The starting design was a nanobody set against an Smr domain-containing protein from a Planctomycetota bacterium. All structures and outcomes described here came from computational prediction, and none from experiment.

Target sequence: MDEQRDPSQAGRKIDLHGLRPEQALRRLFGALQTARVRGWTEVVVITGRGWGNDTGVAVLRGVVEAWLREEQARLVGVKSFSRQSHGGALDVCLRGRGEAERT

Starting nanobody: QVQLQESGGGLVQAGGSLRLSCTVSGRISDISLMGWFRQAAGKGREFVAAMLYGSGRTYHTDSVKGRFTISKDSAKNTMYLQMNSLKPEDTAVYYCAHDVARKYGSSERSEFNWGQGTQVTVSS

Residues are numbered sequentially along each chain, without an antibody numbering scheme. The nanobody met a largely helical face of the target with its framework and all three complementarity-determining regions (CDRs). Framework residues F37, F47 and W114, with F112 of CDR3, covered the target's helical surface from T55 to A66. L33 of CDR1 lay against target P21 and V63, while Y59 of CDR2 reached target L25, A66, W67 and E70.

Polar contacts bordered this surface. The target's loop residue R20 formed a salt bridge with nanobody D99 and a hydrogen bond with the backbone of nanobody D30. Target E22 was hydrogen bonded to nanobody S32, G54 and S55, and target R69 paired with framework D62. Each round mutated the working design, the best found so far, and was judged against it.

The first round combined L33P in CDR1 with R109K in CDR3 and was predicted to be severely damaging. L33 had rested against target P21 and V63, whereas R109 had only grazed target H17 and G18. The variant could not be placed reliably on the target. Proline shortens the hydrophobic side chain and removes a backbone hydrogen bond donor, so it seemed the likelier cause, although the mutations were not tested apart.

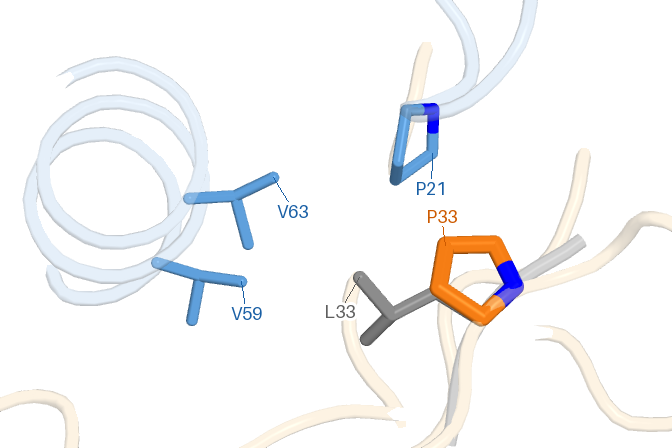
L33P near target P21, V59 and V63, with the variant overlaid on the earlier pose, the old side chain gray, the new one orange and target residues blue. Each close-up shows one of several predicted models, with close polar atoms joined by dashes; a bond that most other predictions lack is treated as absent in the text.

G54S in CDR2 and D99F in CDR3 came next, and the prediction was of heavy damage. The backbone of G54 had hydrogen bonded to target E22, and D99 had paired with target R20 while touching P21. No dependable pose remained. Phenylalanine cannot replace a carboxylate in a salt bridge, and serine may have resisted a backbone shape open to glycine. Either could have upset this edge of the interface.

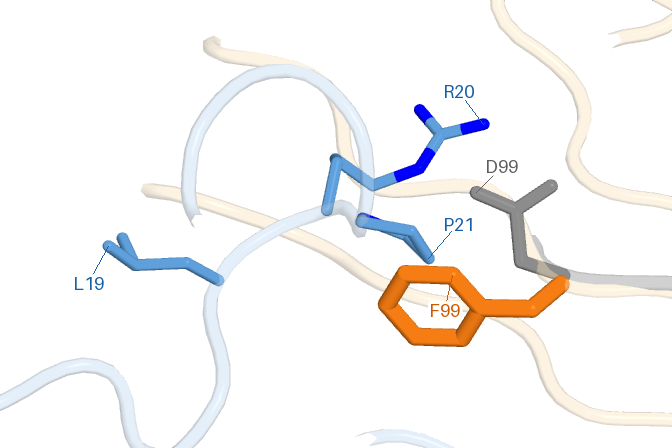
D99F, superimposed on the earlier pose, beside target L19, R20 and P21.

In the third round, G54K with R109N was predicted to be strongly damaging. The light touch of R109 on target H17 and G18 offered little explanation for the loss of a credible pose. Lysine at position 54 might seem a natural partner for target E22, but the existing bond came from the backbone. Both replacements of this glycine had now fared badly, suggesting that its flexibility mattered, though each had a companion mutation.

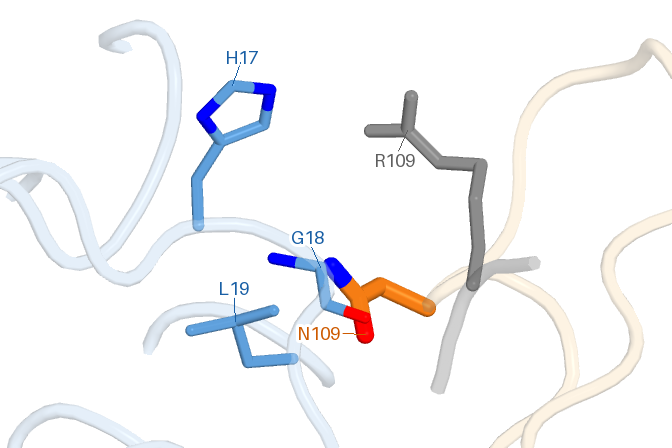
R109N on the earlier pose, with target H17, G18 and L19.

Two CDR3 mutations, D99M and A101L, were together predicted to be very damaging. Both original residues had contacted target R20, the aspartate through charge and the alanine through close packing. The variant's placement was uncertain. Methionine removed the countercharge, as phenylalanine had, and leucine may have crowded a space suited to a methyl group.

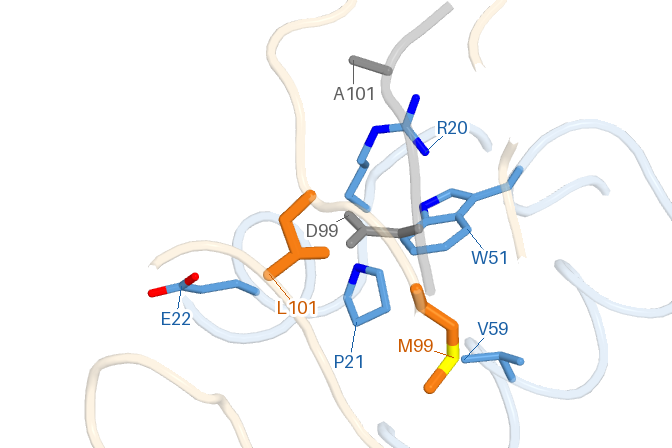
D99M and A101L with target R20, P21, E22, W51 and V59.

The fifth round paired L52F in CDR2 with E111T in CDR3, a combination predicted to be advantageous. Leucine had only brushed target P21, E22 and L25, whereas phenylalanine settled against them. Its broad ring plausibly filled a gap over the proline, the leucine and the nonpolar stem of the glutamate. Position 111 made no lasting target contact before or after, but an indirect benefit could not be excluded. Both mutations entered the working design.

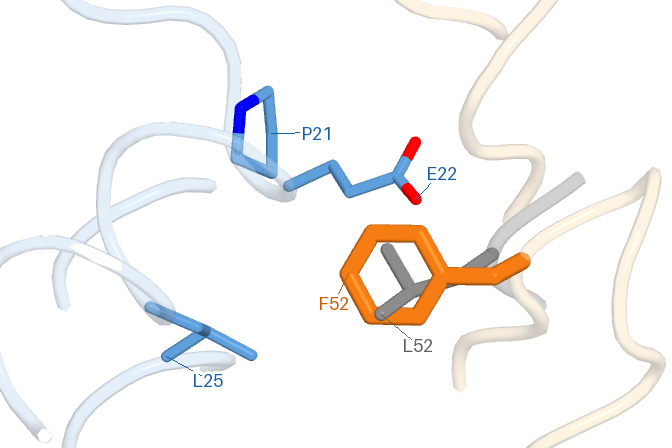
L52F beside target P21, E22 and L25.

Y59S in CDR2, made with F112R in CDR3, was predicted to do severe damage. Y59 had spanned target L25, A66, W67 and E70, and F112 now lay over target P21, G56 and V59. Without these rings, no convincing complex emerged. Serine was probably too short to cover the tyrosine's patch, while arginine would have brought a charge onto a nonpolar surface.

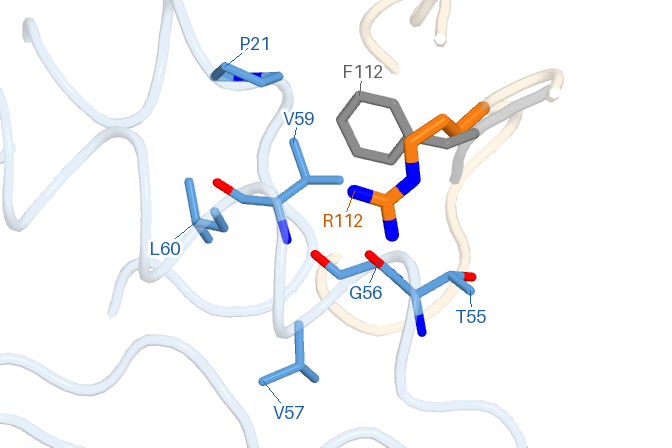
F112R overlaid on the earlier pose, among target P21, T55, G56, V57, V59 and L60.

For F52K in CDR2 with F112V in CDR3, the prediction was again strongly damaging. The mutations removed the rings lying on target P21, E22 and L25 and on target P21, G56 and V59, and the pose became unreliable. Any attraction between lysine and target E22 did not rescue the pair. Valine kept position 112 hydrophobic but shortened its reach, hinting that size mattered there as well.

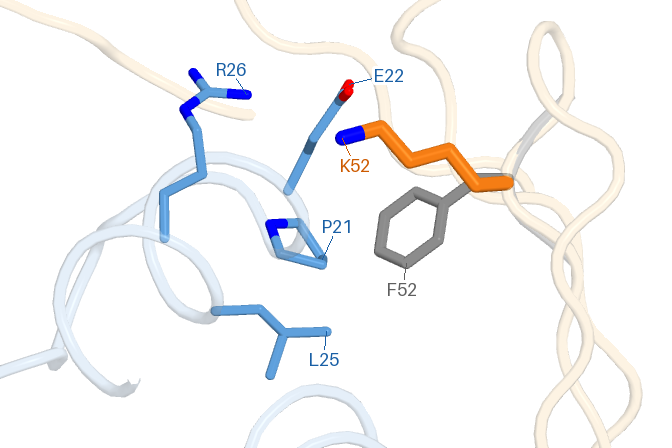
F52K on the earlier pose, near target P21, E22, L25 and R26.

Round eight introduced R57T in CDR2 and V100T in CDR3, which were predicted to be highly damaging. R57 had made only glancing contact with target Q72, as had V100 with target R20, yet the variant had no trustworthy pose. These contacts did not explain so large an effect. A change in the nanobody's own loop structure was one possibility.

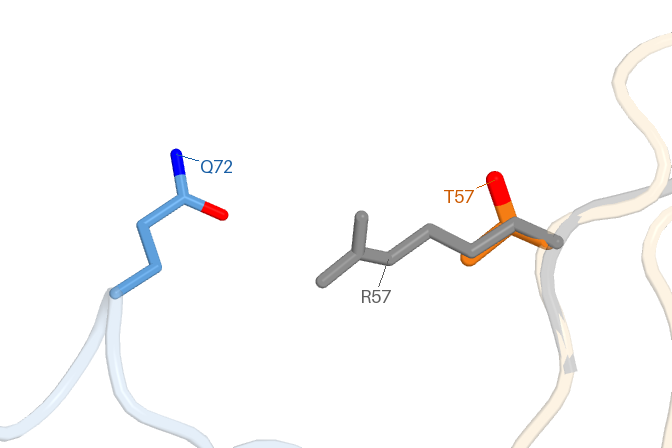
R57T superimposed on the earlier pose, with target Q72.

The neighbouring CDR1 mutations I31L and S32D were predicted to be severely damaging. I31 had scarcely reached target R20, while S32 had hydrogen bonded to target E22. No reliable placement was found. Aspartate would have put a negative charge next to that glutamate, making repulsion a reasonable suspect, though leucine might also have shifted the loop.

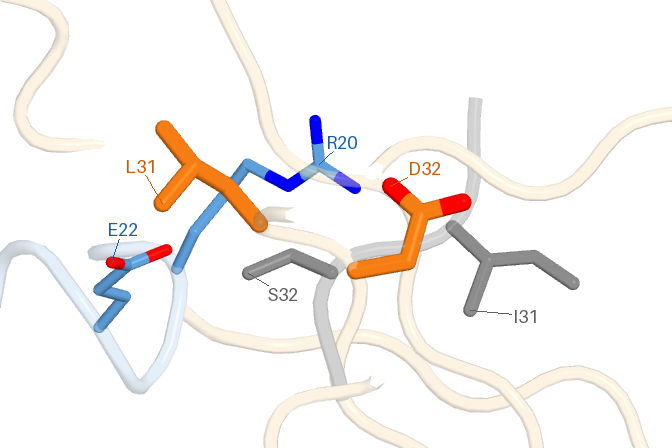
I31L and S32D on the earlier pose, beside target R20 and E22.

Heavy damage was also predicted for S32Y in CDR1 with F52H in CDR2. The serine's bond to target E22 and the phenylalanine's contact with target P21, E22 and L25 gave way to an uncertain pose. Tyrosine retained a hydroxyl but carried it much farther from the backbone, and histidine offered a smaller, more polar ring. Keeping a similar chemical group may not have preserved the fit.

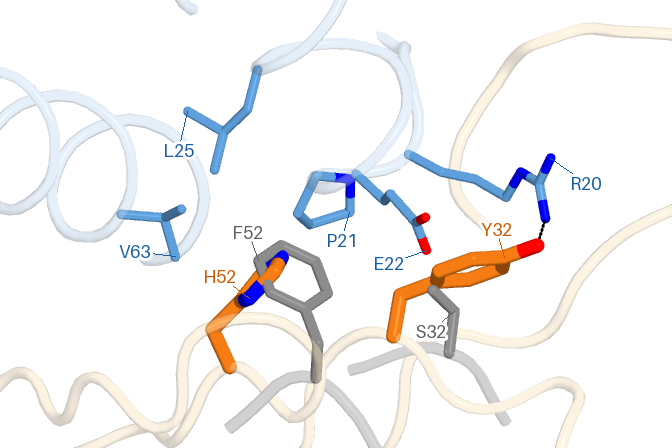
F52H and S32Y with target R20, P21, E22, L25 and V63.

The eleventh round joined the CDR2 reversion F52L to A101L in CDR3, and the pair was predicted to be very damaging. F52 had covered target P21, E22 and L25, and A101 had sat against target R20. The variant lacked a credible pose. Because the starting design had docked with L52, suspicion fell more on A101L, now present in a second unsuccessful pair and possibly too bulky beside the arginine.

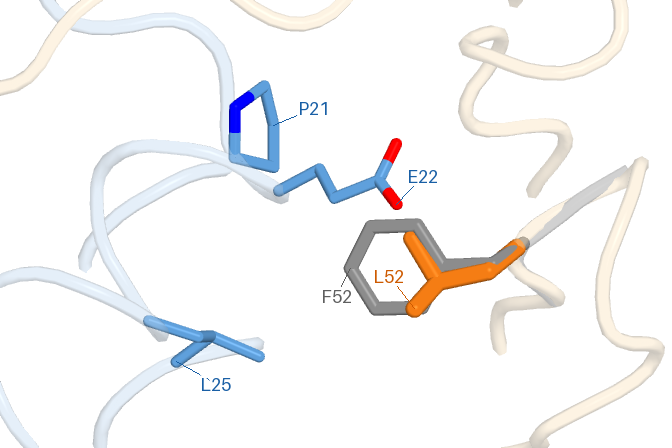
F52L overlaid on the earlier pose, with target P21, E22 and L25.

S32P in CDR1 and R57Q in CDR2 were predicted to be strongly damaging in combination. Proline removed the hydroxyl from a residue bonded to target E22 and constrained the backbone, while glutamine removed a positive charge near target Q72. The complex could no longer be modelled with confidence, and either change could have contributed.

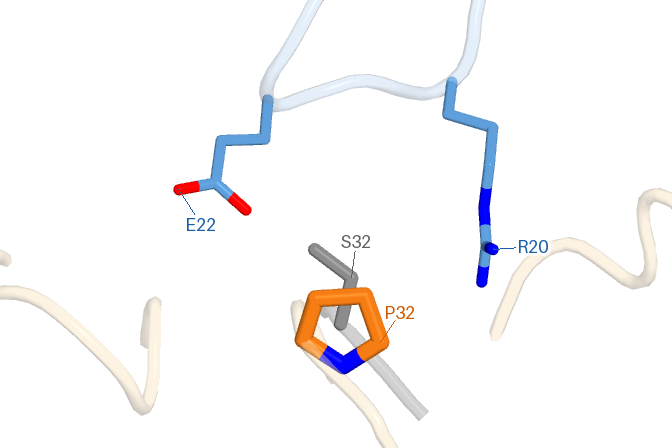
S32P on the earlier pose, near target R20 and E22.

The thirteenth round made I28T in CDR1 and R57K in CDR2, which were predicted to be advantageous. Neither isoleucine nor threonine at position 28 held a steady target contact, and lysine skimmed target Q72 just as arginine had. The contacts therefore left the gain unexplained. Unlike threonine and glutamine, lysine preserved the positive charge at position 57, which may have mattered. Both mutations were carried forward.

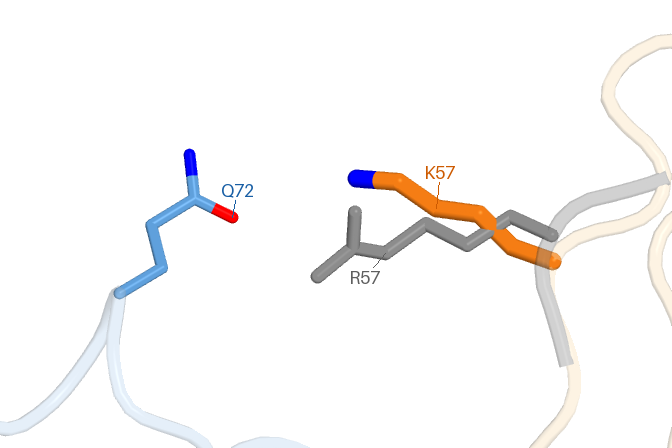
R57K beside target Q72.

Combining F52Y in CDR2 with S110V in CDR3 was predicted to be severely damaging. F52 had lain over target P21, E22 and L25. S110 had nestled against target L19 and R20, with its backbone hydrogen bonded to that of target G18. The variant had no dependable pose. Tyrosine's added hydroxyl may have fitted poorly on the largely nonpolar patch, or branched valine may have disturbed the close approach of the two backbones.

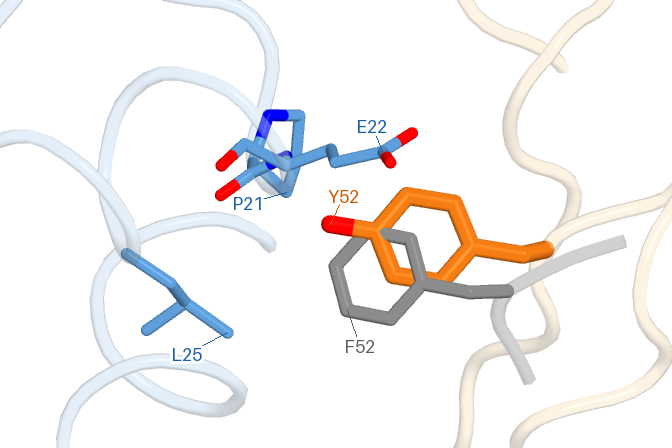
F52Y with target P21, E22 and L25.

Next, L33F in CDR1 was paired with F52L in CDR2, and the exchange was predicted to be advantageous. F33 kept the leucine's contacts with target P21 and V63 and extended to target V59. L52 retained contact with target E22 but withdrew from P21 and L25, and nanobody S32 lost its hydrogen bond to target E22. Better coverage of the hydrophobic centre plausibly outweighed these losses. The variant became the working design.

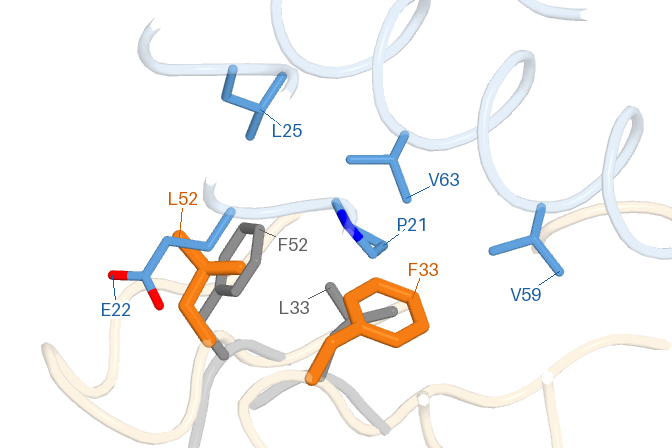
L33F and F52L among target P21, E22, L25, V59 and V63.

In round sixteen, F33L in CDR1 with A101S in CDR3 was predicted to be heavily damaging. This variant still had a defined pose. L33 touched target P21 and V63 but no longer reached V59, while S101 pressed more closely against target R20 than alanine had. The result supported the value of the ring at position 33, although a cost from the serine could not be separated out.

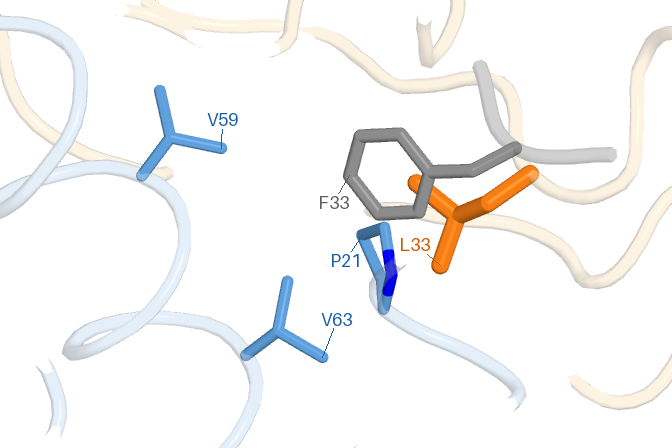
F33L beside target P21, V59 and V63.

The best design overall was the one from round fifteen, carrying I28T, L33F, R57K and E111T, with position 52 back at leucine. It was predicted to be greatly advantageous relative to the start, although confidence in its modelled interface was only moderate.

Final nanobody: QVQLQESGGGLVQAGGSLRLSCTVSGRTSDISFMGWFRQAAGKGREFVAAMLYGSGKTYHTDSVKGRFTISKDSAKNTMYLQMNSLKPEDTAVYYCAHDVARKYGSSERSTFNWGQGTQVTVSS

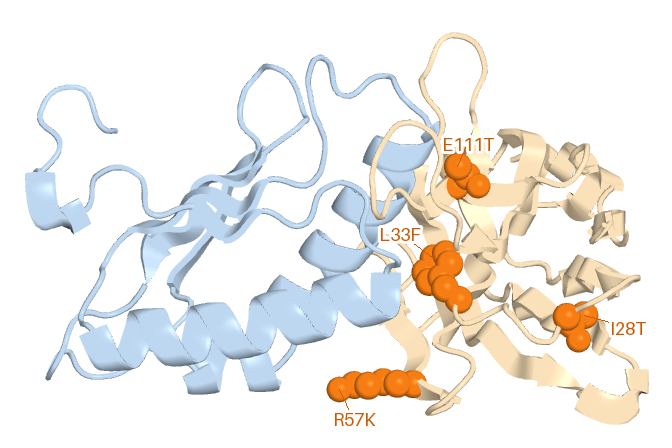
The final complex, with the target pale blue, the nanobody pale orange and side chains that differ from the start shown as orange spheres.

The predictions favored broad aromatic cover of the target's nonpolar helical surface. Nanobody F33 and F112 shared target P21 and V59, framework F37, F47 and W114 covered the stretch from target T55 to A66, and nanobody Y59 spanned target L25, A66 and W67. Nanobody position 52 suited a hydrophobic residue, with phenylalanine favored alongside L33 and leucine serving alongside F33. Around this centre, the final model matched charges, pairing nanobody D99 with target R20, D62 with target R69, K65 with target E70 and R109 with target D54. It also kept nanobody S110 hydrogen bonded to the backbone of target G18 and L19.

Because every mutation was tested in a pair, the advice for single positions remains an inference. The predictions favored keeping the nanobody's acid at 99, small residues at 32, 101 and 110, glycine at 54 and a positive charge at 57. They argued against shrinking the nanobody's central aromatic side chains or making them polar, placing proline at 32 or 33, setting an acid beside target E22, and crowding target R20.